Substitutions in a minibinder against the Pannonibacter signal recognition particle

The target was the signal recognition particle from Pannonibacter, possibly a single domain of it.

Target sequence: MRLFRVCLIVAGAMTAGAGAHAQGALDSMRKAQQLADVLGSEAACGLTYDQEAISAYIDKAIPADDMSFTSNLNMFVSATEFQLQGMSTSAKTAHCTQVRRVAKSFGFLKG

Starting binder sequence: SDSDAETALILLELKRLKRIIRQIIKPLKARFKGSNDGSPGSQAEQLVKQFERLLKQLEALEEELS

Here is the predicted structure of the unmutated complex.
């Protein structure tokens, strides 16, 4: 009876650990992609972000031991910048209007 | 149960991210594929290679969970 309870606990922890690992890696990539949509639009939309606000957001949202986040972020930022180069003027205007709203809600815009 | 529901959510997020990455790759490939002027590998080509590696990582993760 005692060994059976210990085995069940260990098995449950192993199953949750595998799912947690996969979720952690995916979560880091998703956050990098979402943030990159906003950060990669800064130059093309004529915006100027508060760099300390960006740093504070990352410190709060991304685990300190996530070693892949910055690399993934830079990759997605480059993709966003490239996509904006291919947009029509009207598509870029619509995009930048929305980006300005999102950047303001994140606190990246001083004014 | 709870574990199965959690795995299903992770797989759904993987599929969504894979779709986003494929939508990034498509116009990048079209851009440098159409420029057959002999230019060396561009930033677009390097980005495609990086995103294709990321797709392989996501596919391996998806296969592990399936």
């Amino acid at each position: 009876m005692r060994l059976f309870r210990v085995c069940l606990i260990v098995a449950g922890a192993m199953t949750a650990g595998a799912g947690a690992h996969a979720q952690g890696a995916l979560d880091s990539m998703r956050k990098a992609q979402q943030l990159a949509d906003v950060l990669g639009s800064e130059a093309a939309c004529g915006l100027t972000y508060d760099q300390e606000a960006i740093s504070a957001y990352i410190d709060k949202a991304i685990p300190a031991d996530d070693m892949s986040f910055t690399s993934n972020l830079n990759m997605f930022v480059s993709a966003t910048e490239f996509q904006l180069q291919g947009m029509s003027t009207s598509a870029k205007t619509a995009h930048c209007t929305q980006v300005r709203r999102v950047a303001k809600s994140f606190g990246f815009l001083k004014g | 149960s709870d574990s199965d529901a959690e795995t299903a959510l992770i797989l759904l997020e993987l599929k969504r991210l894979k779709r986003i990455i494929r939508q990034i790759i498509k116009p990048l490939k079209a851009r440098f594929k159409g420029s057959n002027d002999g230019s060396p590998g561009s930033q677009a080509e390097q980005l495609v290679k990086q995103f294709e590696r990321l797709l392989k990582q996501l596919e391996a993760l998806e296969e592990e969970l399936s």

Nothing was tested at the bench, so every structure and every effect on binding described here was a computed prediction.

Step 1. Put simply, Q to L at position 23, R to S at position 31, L to R at position 61 and L to Y at position 65 made the binder's predicted grip much weaker. In the incumbent, still the starting design, binder R31 lay against target F82, and binder L61 and L65 against target A22, while binder Q23 had no lasting contact. The variant could not be placed reliably on the target. Shortening residue 31 or putting a charge beside a small nonpolar alanine may have hurt, but the substitutions could not be judged separately.

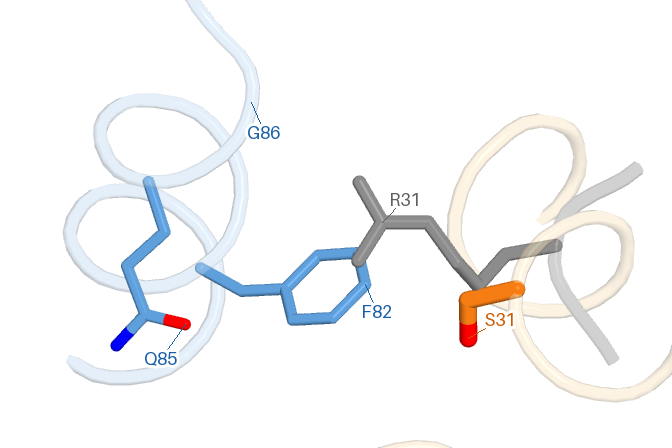
R to S at position 31 near target F82, Q85 and G86, with the old side chain gray, the new one orange and target residues blue. The close-ups each come from a single predicted structure, whose polar contacts are dashed; the text goes by what most predictions agree on, which may be fewer bonds.

Step 2. With E to Q at position 6, L to Q at position 28, F to Y at position 51 and L to D at position 61, modelled binding dropped sharply. Binder E6 had no regular partner, but L28 had rested on target F82, F51 on target M75, F76 and A79, and L61 on target A22. No trustworthy complex emerged. Polar groups pay a price for leaving water without finding a partner, and these nonpolar sites probably offered none.

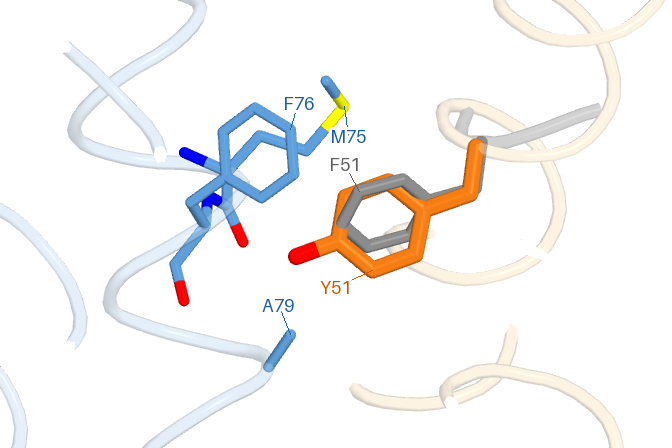
F to Y at position 51, with the variant laid onto the earlier design's pose, beside target M75, F76 and A79.

Step 3. For I to N at position 21, I to K at position 24, A to V at position 44 and F to M at position 51, the predicted verdict was strongly unfavorable. Binder I21 had leaned on target F76, and I24 on F76 and A79. The new N21 only grazed target Q33 and F76, while K24 formed a salt bridge with target D37 and a hydrogen bond to Q83. Binder M51 kept target M75 and A79 but lost F76, and V44 settled against target F82. Binder L65 left target A22, though other contacts appeared around A79 and F82. The gains apparently could not repay uncovering the aromatic ring of F76.

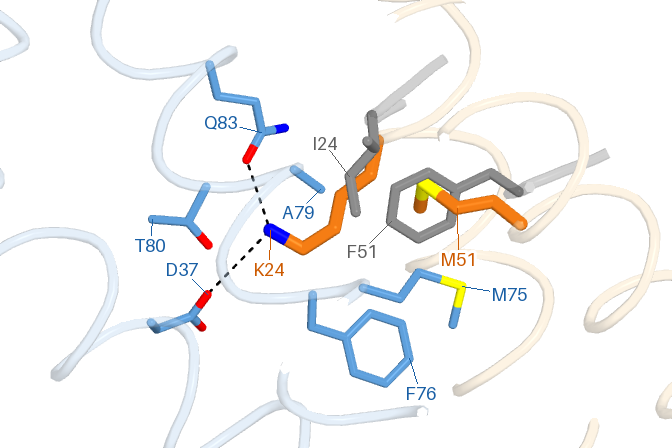
I to K at position 24 and F to M at position 51, with target D37, M75, F76, A79 and Q83.

Step 4. Once I to W at position 24 and L to Q at position 28 were made, the computed interaction was badly undermined. Binder I24 had covered target F76 and A79, and L28 had met target F82, but the variant had no dependable placement. Tryptophan may have been too bulky, glutamine too polar, or both.

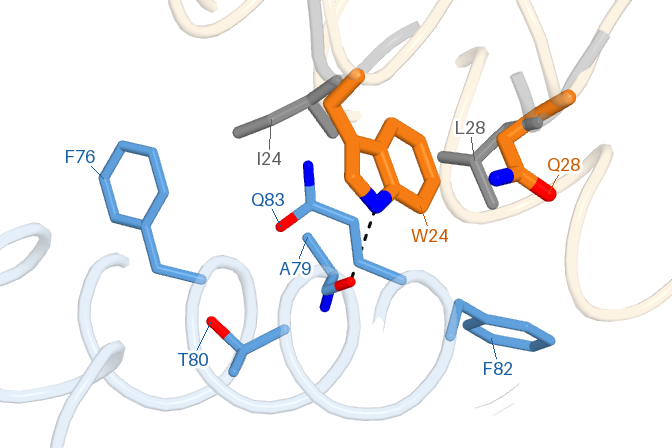
I to W at position 24 and L to Q at position 28, near target F76, A79 and F82.

Step 5. In short, F to E at position 51 and L to W at position 54 left the binder predicted to hold the target far less tightly. Binder F51 and L54 had shared target M75 and F76, with F51 also reaching A79 and L54 reaching M29. The variant's position on the target was uncertain. A carboxylate facing this greasy patch was a plausible cause, although crowding by the tryptophan could not be excluded.

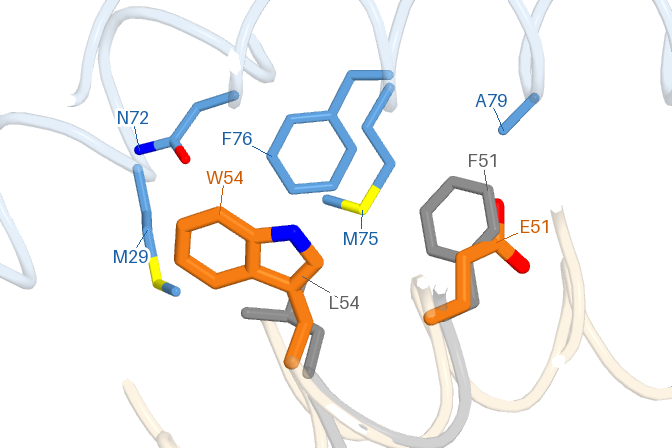
L to W at position 54 and F to E at position 51, among target M29, N72, M75, F76 and A79.

Step 6. When I to M at position 10, L to E at position 14, L to Y at position 17 and L to S at position 28 were tried, predicted binding fell steeply. These residues on the binder's first helix had touched the target, I10 at G19 and Q23, L14 at L26, L17 at L26 and M29, and L28 at F82. No convincing bound arrangement was found. A charge beside target L26 and a small polar residue beside F82 both looked costly, though neither was tested alone. The starting design remained the incumbent.

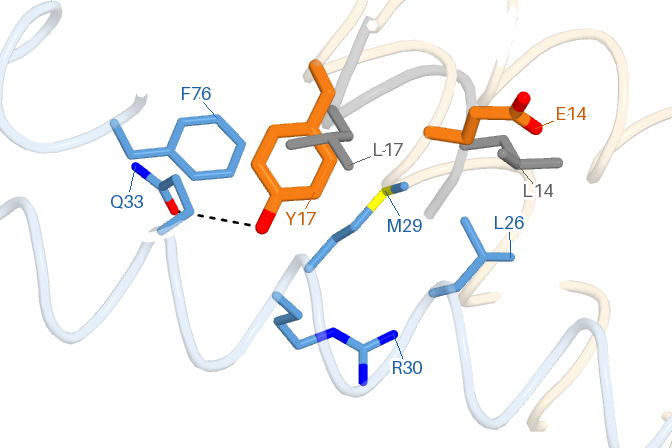
L to Y at position 17 and L to E at position 14, with target L26, M29 and R30.

Step 7. For E to H at position 6 and S to Q at position 66, the computed verdict was favorable. Neither original residue had held a lasting contact. Binder H6 now made a hydrogen bond to target Q23, whose amide can both donate and accept, while binder Q66 stayed free. Binder L47 also picked up target A79. The histidine was the likelier contributor, but the pair was never separated, and both were carried into the new incumbent.

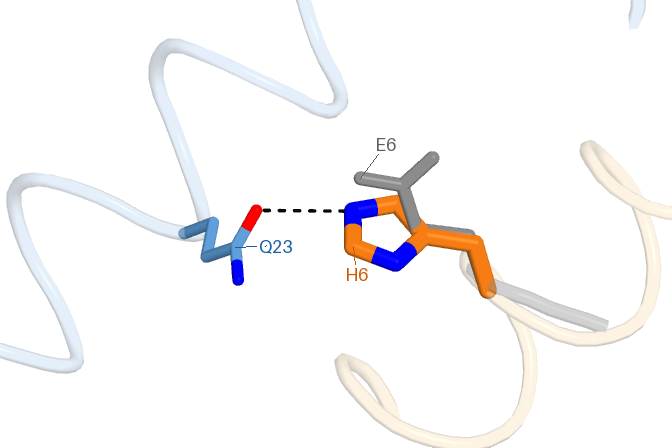
E to H at position 6 beside target Q23, with the old binder laid onto the new pose.

Step 8. Once L to R at position 54 was made, the predicted interaction was strengthened. In the incumbent, binder L54 lay against target M29 and F76. R54 ran along target M29 and M75 and formed hydrogen bonds with S71 and N72, while binder L47 lost target A79. Arginine has a nonpolar stem and a tip rich in hydrogen-bond donors, which probably suited this border between oily and polar surface. As the only substitution, it earned the credit and joined the incumbent.

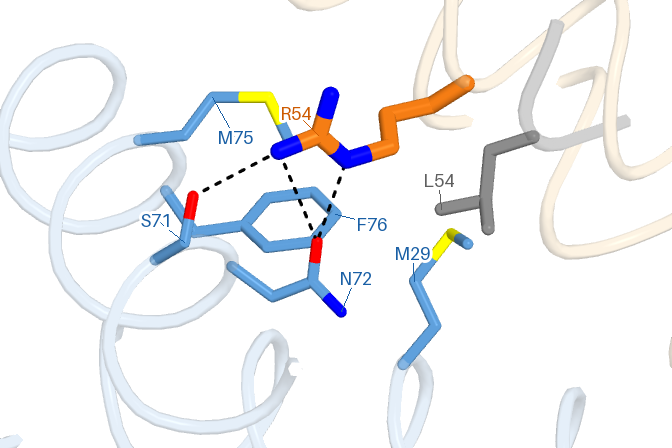
L to R at position 54, with target M29, S71, N72, M75 and F76.

Step 9. Put simply, L to I at position 14 and Q to E at position 57 left the binder predicted to stick about as before. Binder I14 met target L26 just as the leucine had, and E57 gave up only the faint touch of Q57 on target M29. Swapping one branched hydrocarbon for another seemed to be tolerated here, and the incumbent stayed.

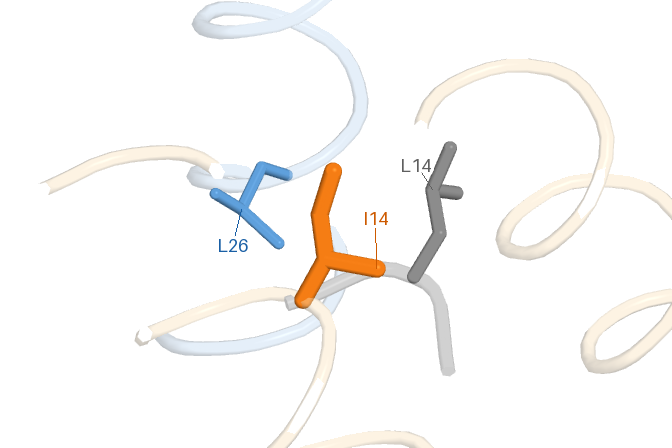
L to I at position 14, next to target L26.

Step 10. With S to Q at position 3, L to M at position 17, P to N at position 40 and L to Y at position 61, modelled binding rose. Binder L17 had been touching only target M29, whereas the longer, flexible M17 spanned L26, M29 and R30. Binder Y61 spread over target H21, A22 and A25, where leucine had reached only A22. Binder Q3 newly brushed target A16, and N40, like the proline, had no steady partner. Binder L47 regained target A79, while binder I20, I21 and L65 lost target Q33, F76 and A22, respectively. Wider coverage from positions 17 and 61 was a reasonable explanation, though neither was isolated. All four substitutions entered the incumbent.

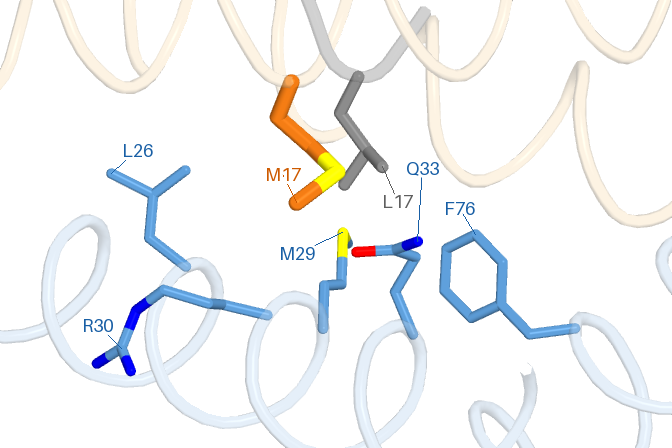
L to M at position 17, with target L26, M29 and R30.

Step 11. For S to E at position 35 and A to L at position 44, the predicted verdict was neutral. Binder position 35, in the loop, stayed clear of the target. Binder L44 reached target F82, which the alanine had not, but binder I24 and L47 both slipped off target A79. The gain and the losses may have cancelled, and neither substitution was kept.

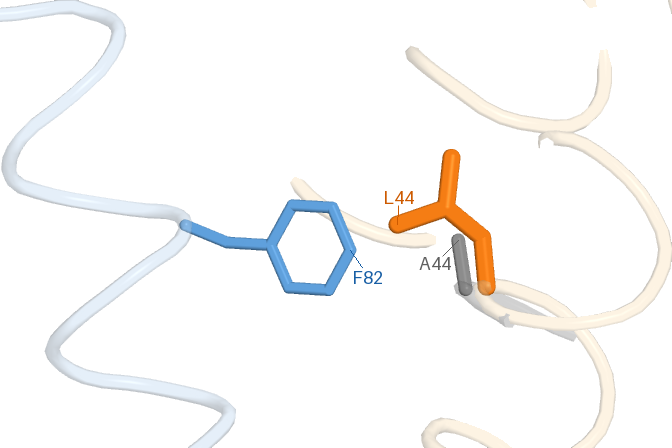
A to L at position 44 near target F82, with the old binder laid onto the new pose.

Step 12. Once I to R at position 20 and K to A at position 33 were made, the computed interaction remained about that of the incumbent. Binder R20 lay against target Q33, where the isoleucine no longer had a steady contact, but binder I24 lost target A79. Binder position 33 had no partner before or after. The incumbent was retained.

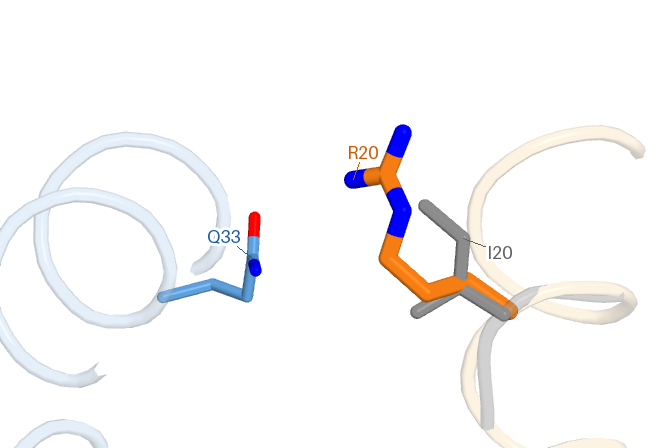
I to R at position 20, beside target Q33.

Step 13. In plain terms, L to F at position 28 and F to A at position 51 loosened the binder's predicted hold. Binder F28 still met target F82, although binder R31 no longer did. Binder F51 had covered target M75, F76 and A79, whereas A51 only skimmed M75. Removing the ring probably left a hollow in the interface, but F28 may have shared the blame. The pair was dropped.

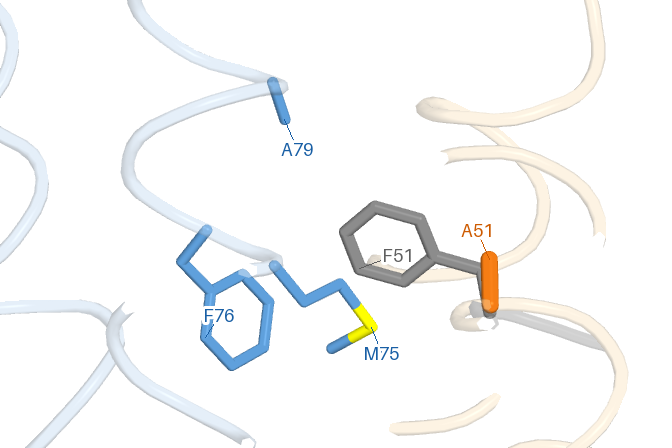
F to A at position 51, facing target M75, F76 and A79.

Step 14. When I to R at position 20 and A to L at position 44 were tried together, modelled binding held steady. Binder R20 again reached target Q33 and L44 reached target F82, both from previously unengaged positions, while binder I24 lost target A79. Touching more of the rim brought no evident benefit, and the incumbent stood.

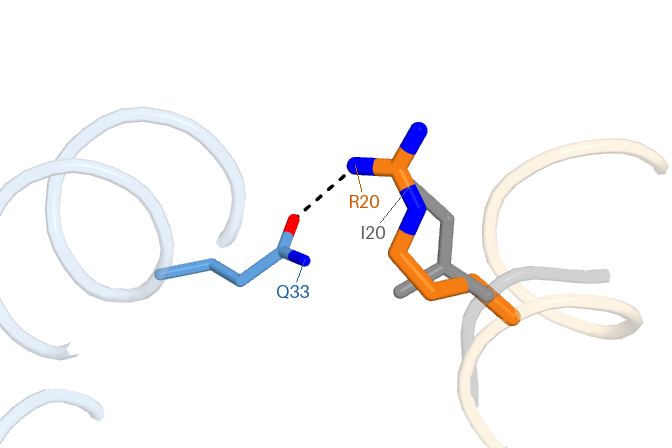
I to R at position 20, shown with target Q33.

Step 15. For L to I at position 14 and A to L at position 44, the computed verdict was neutral. Binder I14 preserved the contact with target L26, and L44 added one with target F82. Nothing was lost elsewhere this time, which suggested that the extra contact was worth little, perhaps because binder L28 and R31 already covered that ring. The incumbent did not change.

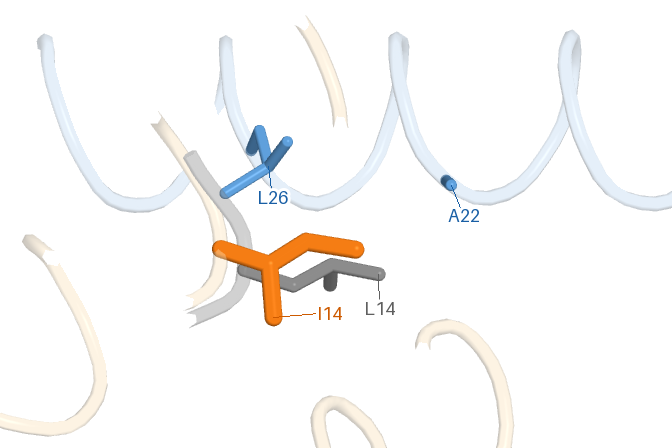
L to I at position 14, with target A22 and L26.

Step 16. Once R to M at position 31, Q to S at position 50, E to D at position 64 and L to V at position 65 were made, the predicted interaction was weakened. Binder M31 stayed against target F82 but lacked the hydrogen bond that R31 had been making to target Q85. Binder S50 still met target M75, V65 still met target A18, and D64 grazed A18 as E64 had. Binder E13 gained a salt bridge to target R30. The lost hydrogen bond and the shorter side chains could each have contributed, and none of the substitutions was adopted.

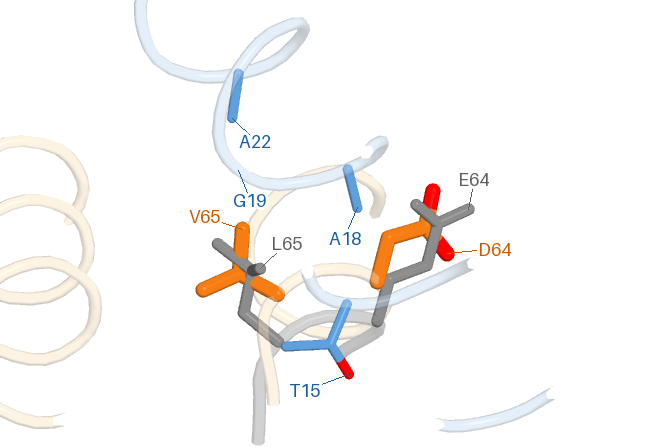
L to V at position 65 and E to D at position 64, near target T15, A18, G19 and A22.

Step 17. Put simply, I to R at position 20, made alone, left the predicted grip essentially unchanged. Binder R20 gained target Q33, and binder E13 formed a salt bridge with target R30. The contacts did not explain why these additions brought no gain, and the incumbent stayed.

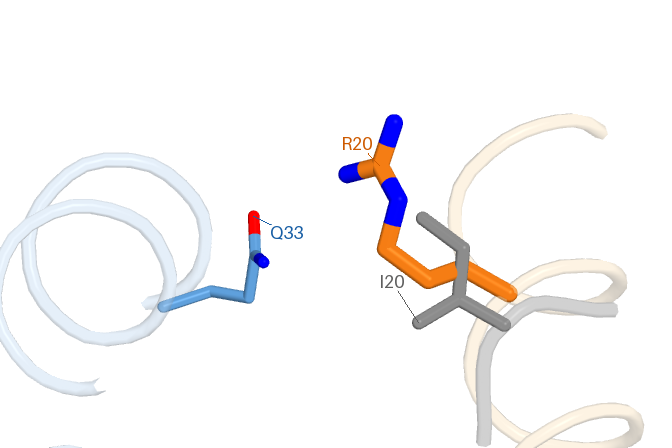
I to R at position 20, alongside target Q33.

The best design overall was the incumbent from step 10, carrying Q3, H6, M17, N40, R54, Y61 and Q66. It was predicted to bind far better than the starting design, and its interface was modelled with confidence.

Final binder sequence: SDQDAHTALILLELKRMKRIIRQIIKPLKARFKGSNDGSNGSQAEQLVKQFERRLKQLEAYEEELQ

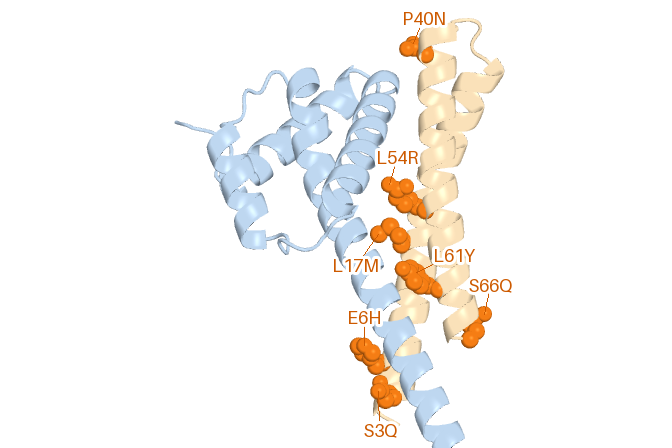
The whole final complex, with the target pale blue, the binder pale orange and side chains that differ from the start as orange spheres.

The predictions favored a binder that covered the target's nonpolar helical surface. On one side, binder F51, I24, L47 and Q50 lay over the patch formed by target M75, F76 and A79, and binder L28 covered target F82. A large aromatic at position 51 and aliphatic residues at 24 and 28 looked safest, since every variant that altered these positions fared worse, though always with other substitutions present. On the other side, target L26 and M29 suited leucine or isoleucine at binder position 14, methionine at 17 and leucine at 58. Binder I10, Y61 and L65 covered the small residues from target A18 to A25.

At the edges, the predictions favored long side chains that combined packing with hydrogen bonds. Arginine at binder position 54, reaching target S71 and N72, had the clearest support, and binder R31 played a similar part at target F82 and Q85. Target Q23 offered a polar partner, taken by binder H6 in step 7 and by E13 in the final model. Extra contacts from binder positions 20 and 44 brought no predicted gain. The things to avoid appeared to be shrinking the central side chains, uncovering target F76, and placing charged or polar groups against nonpolar surface with no partner in reach.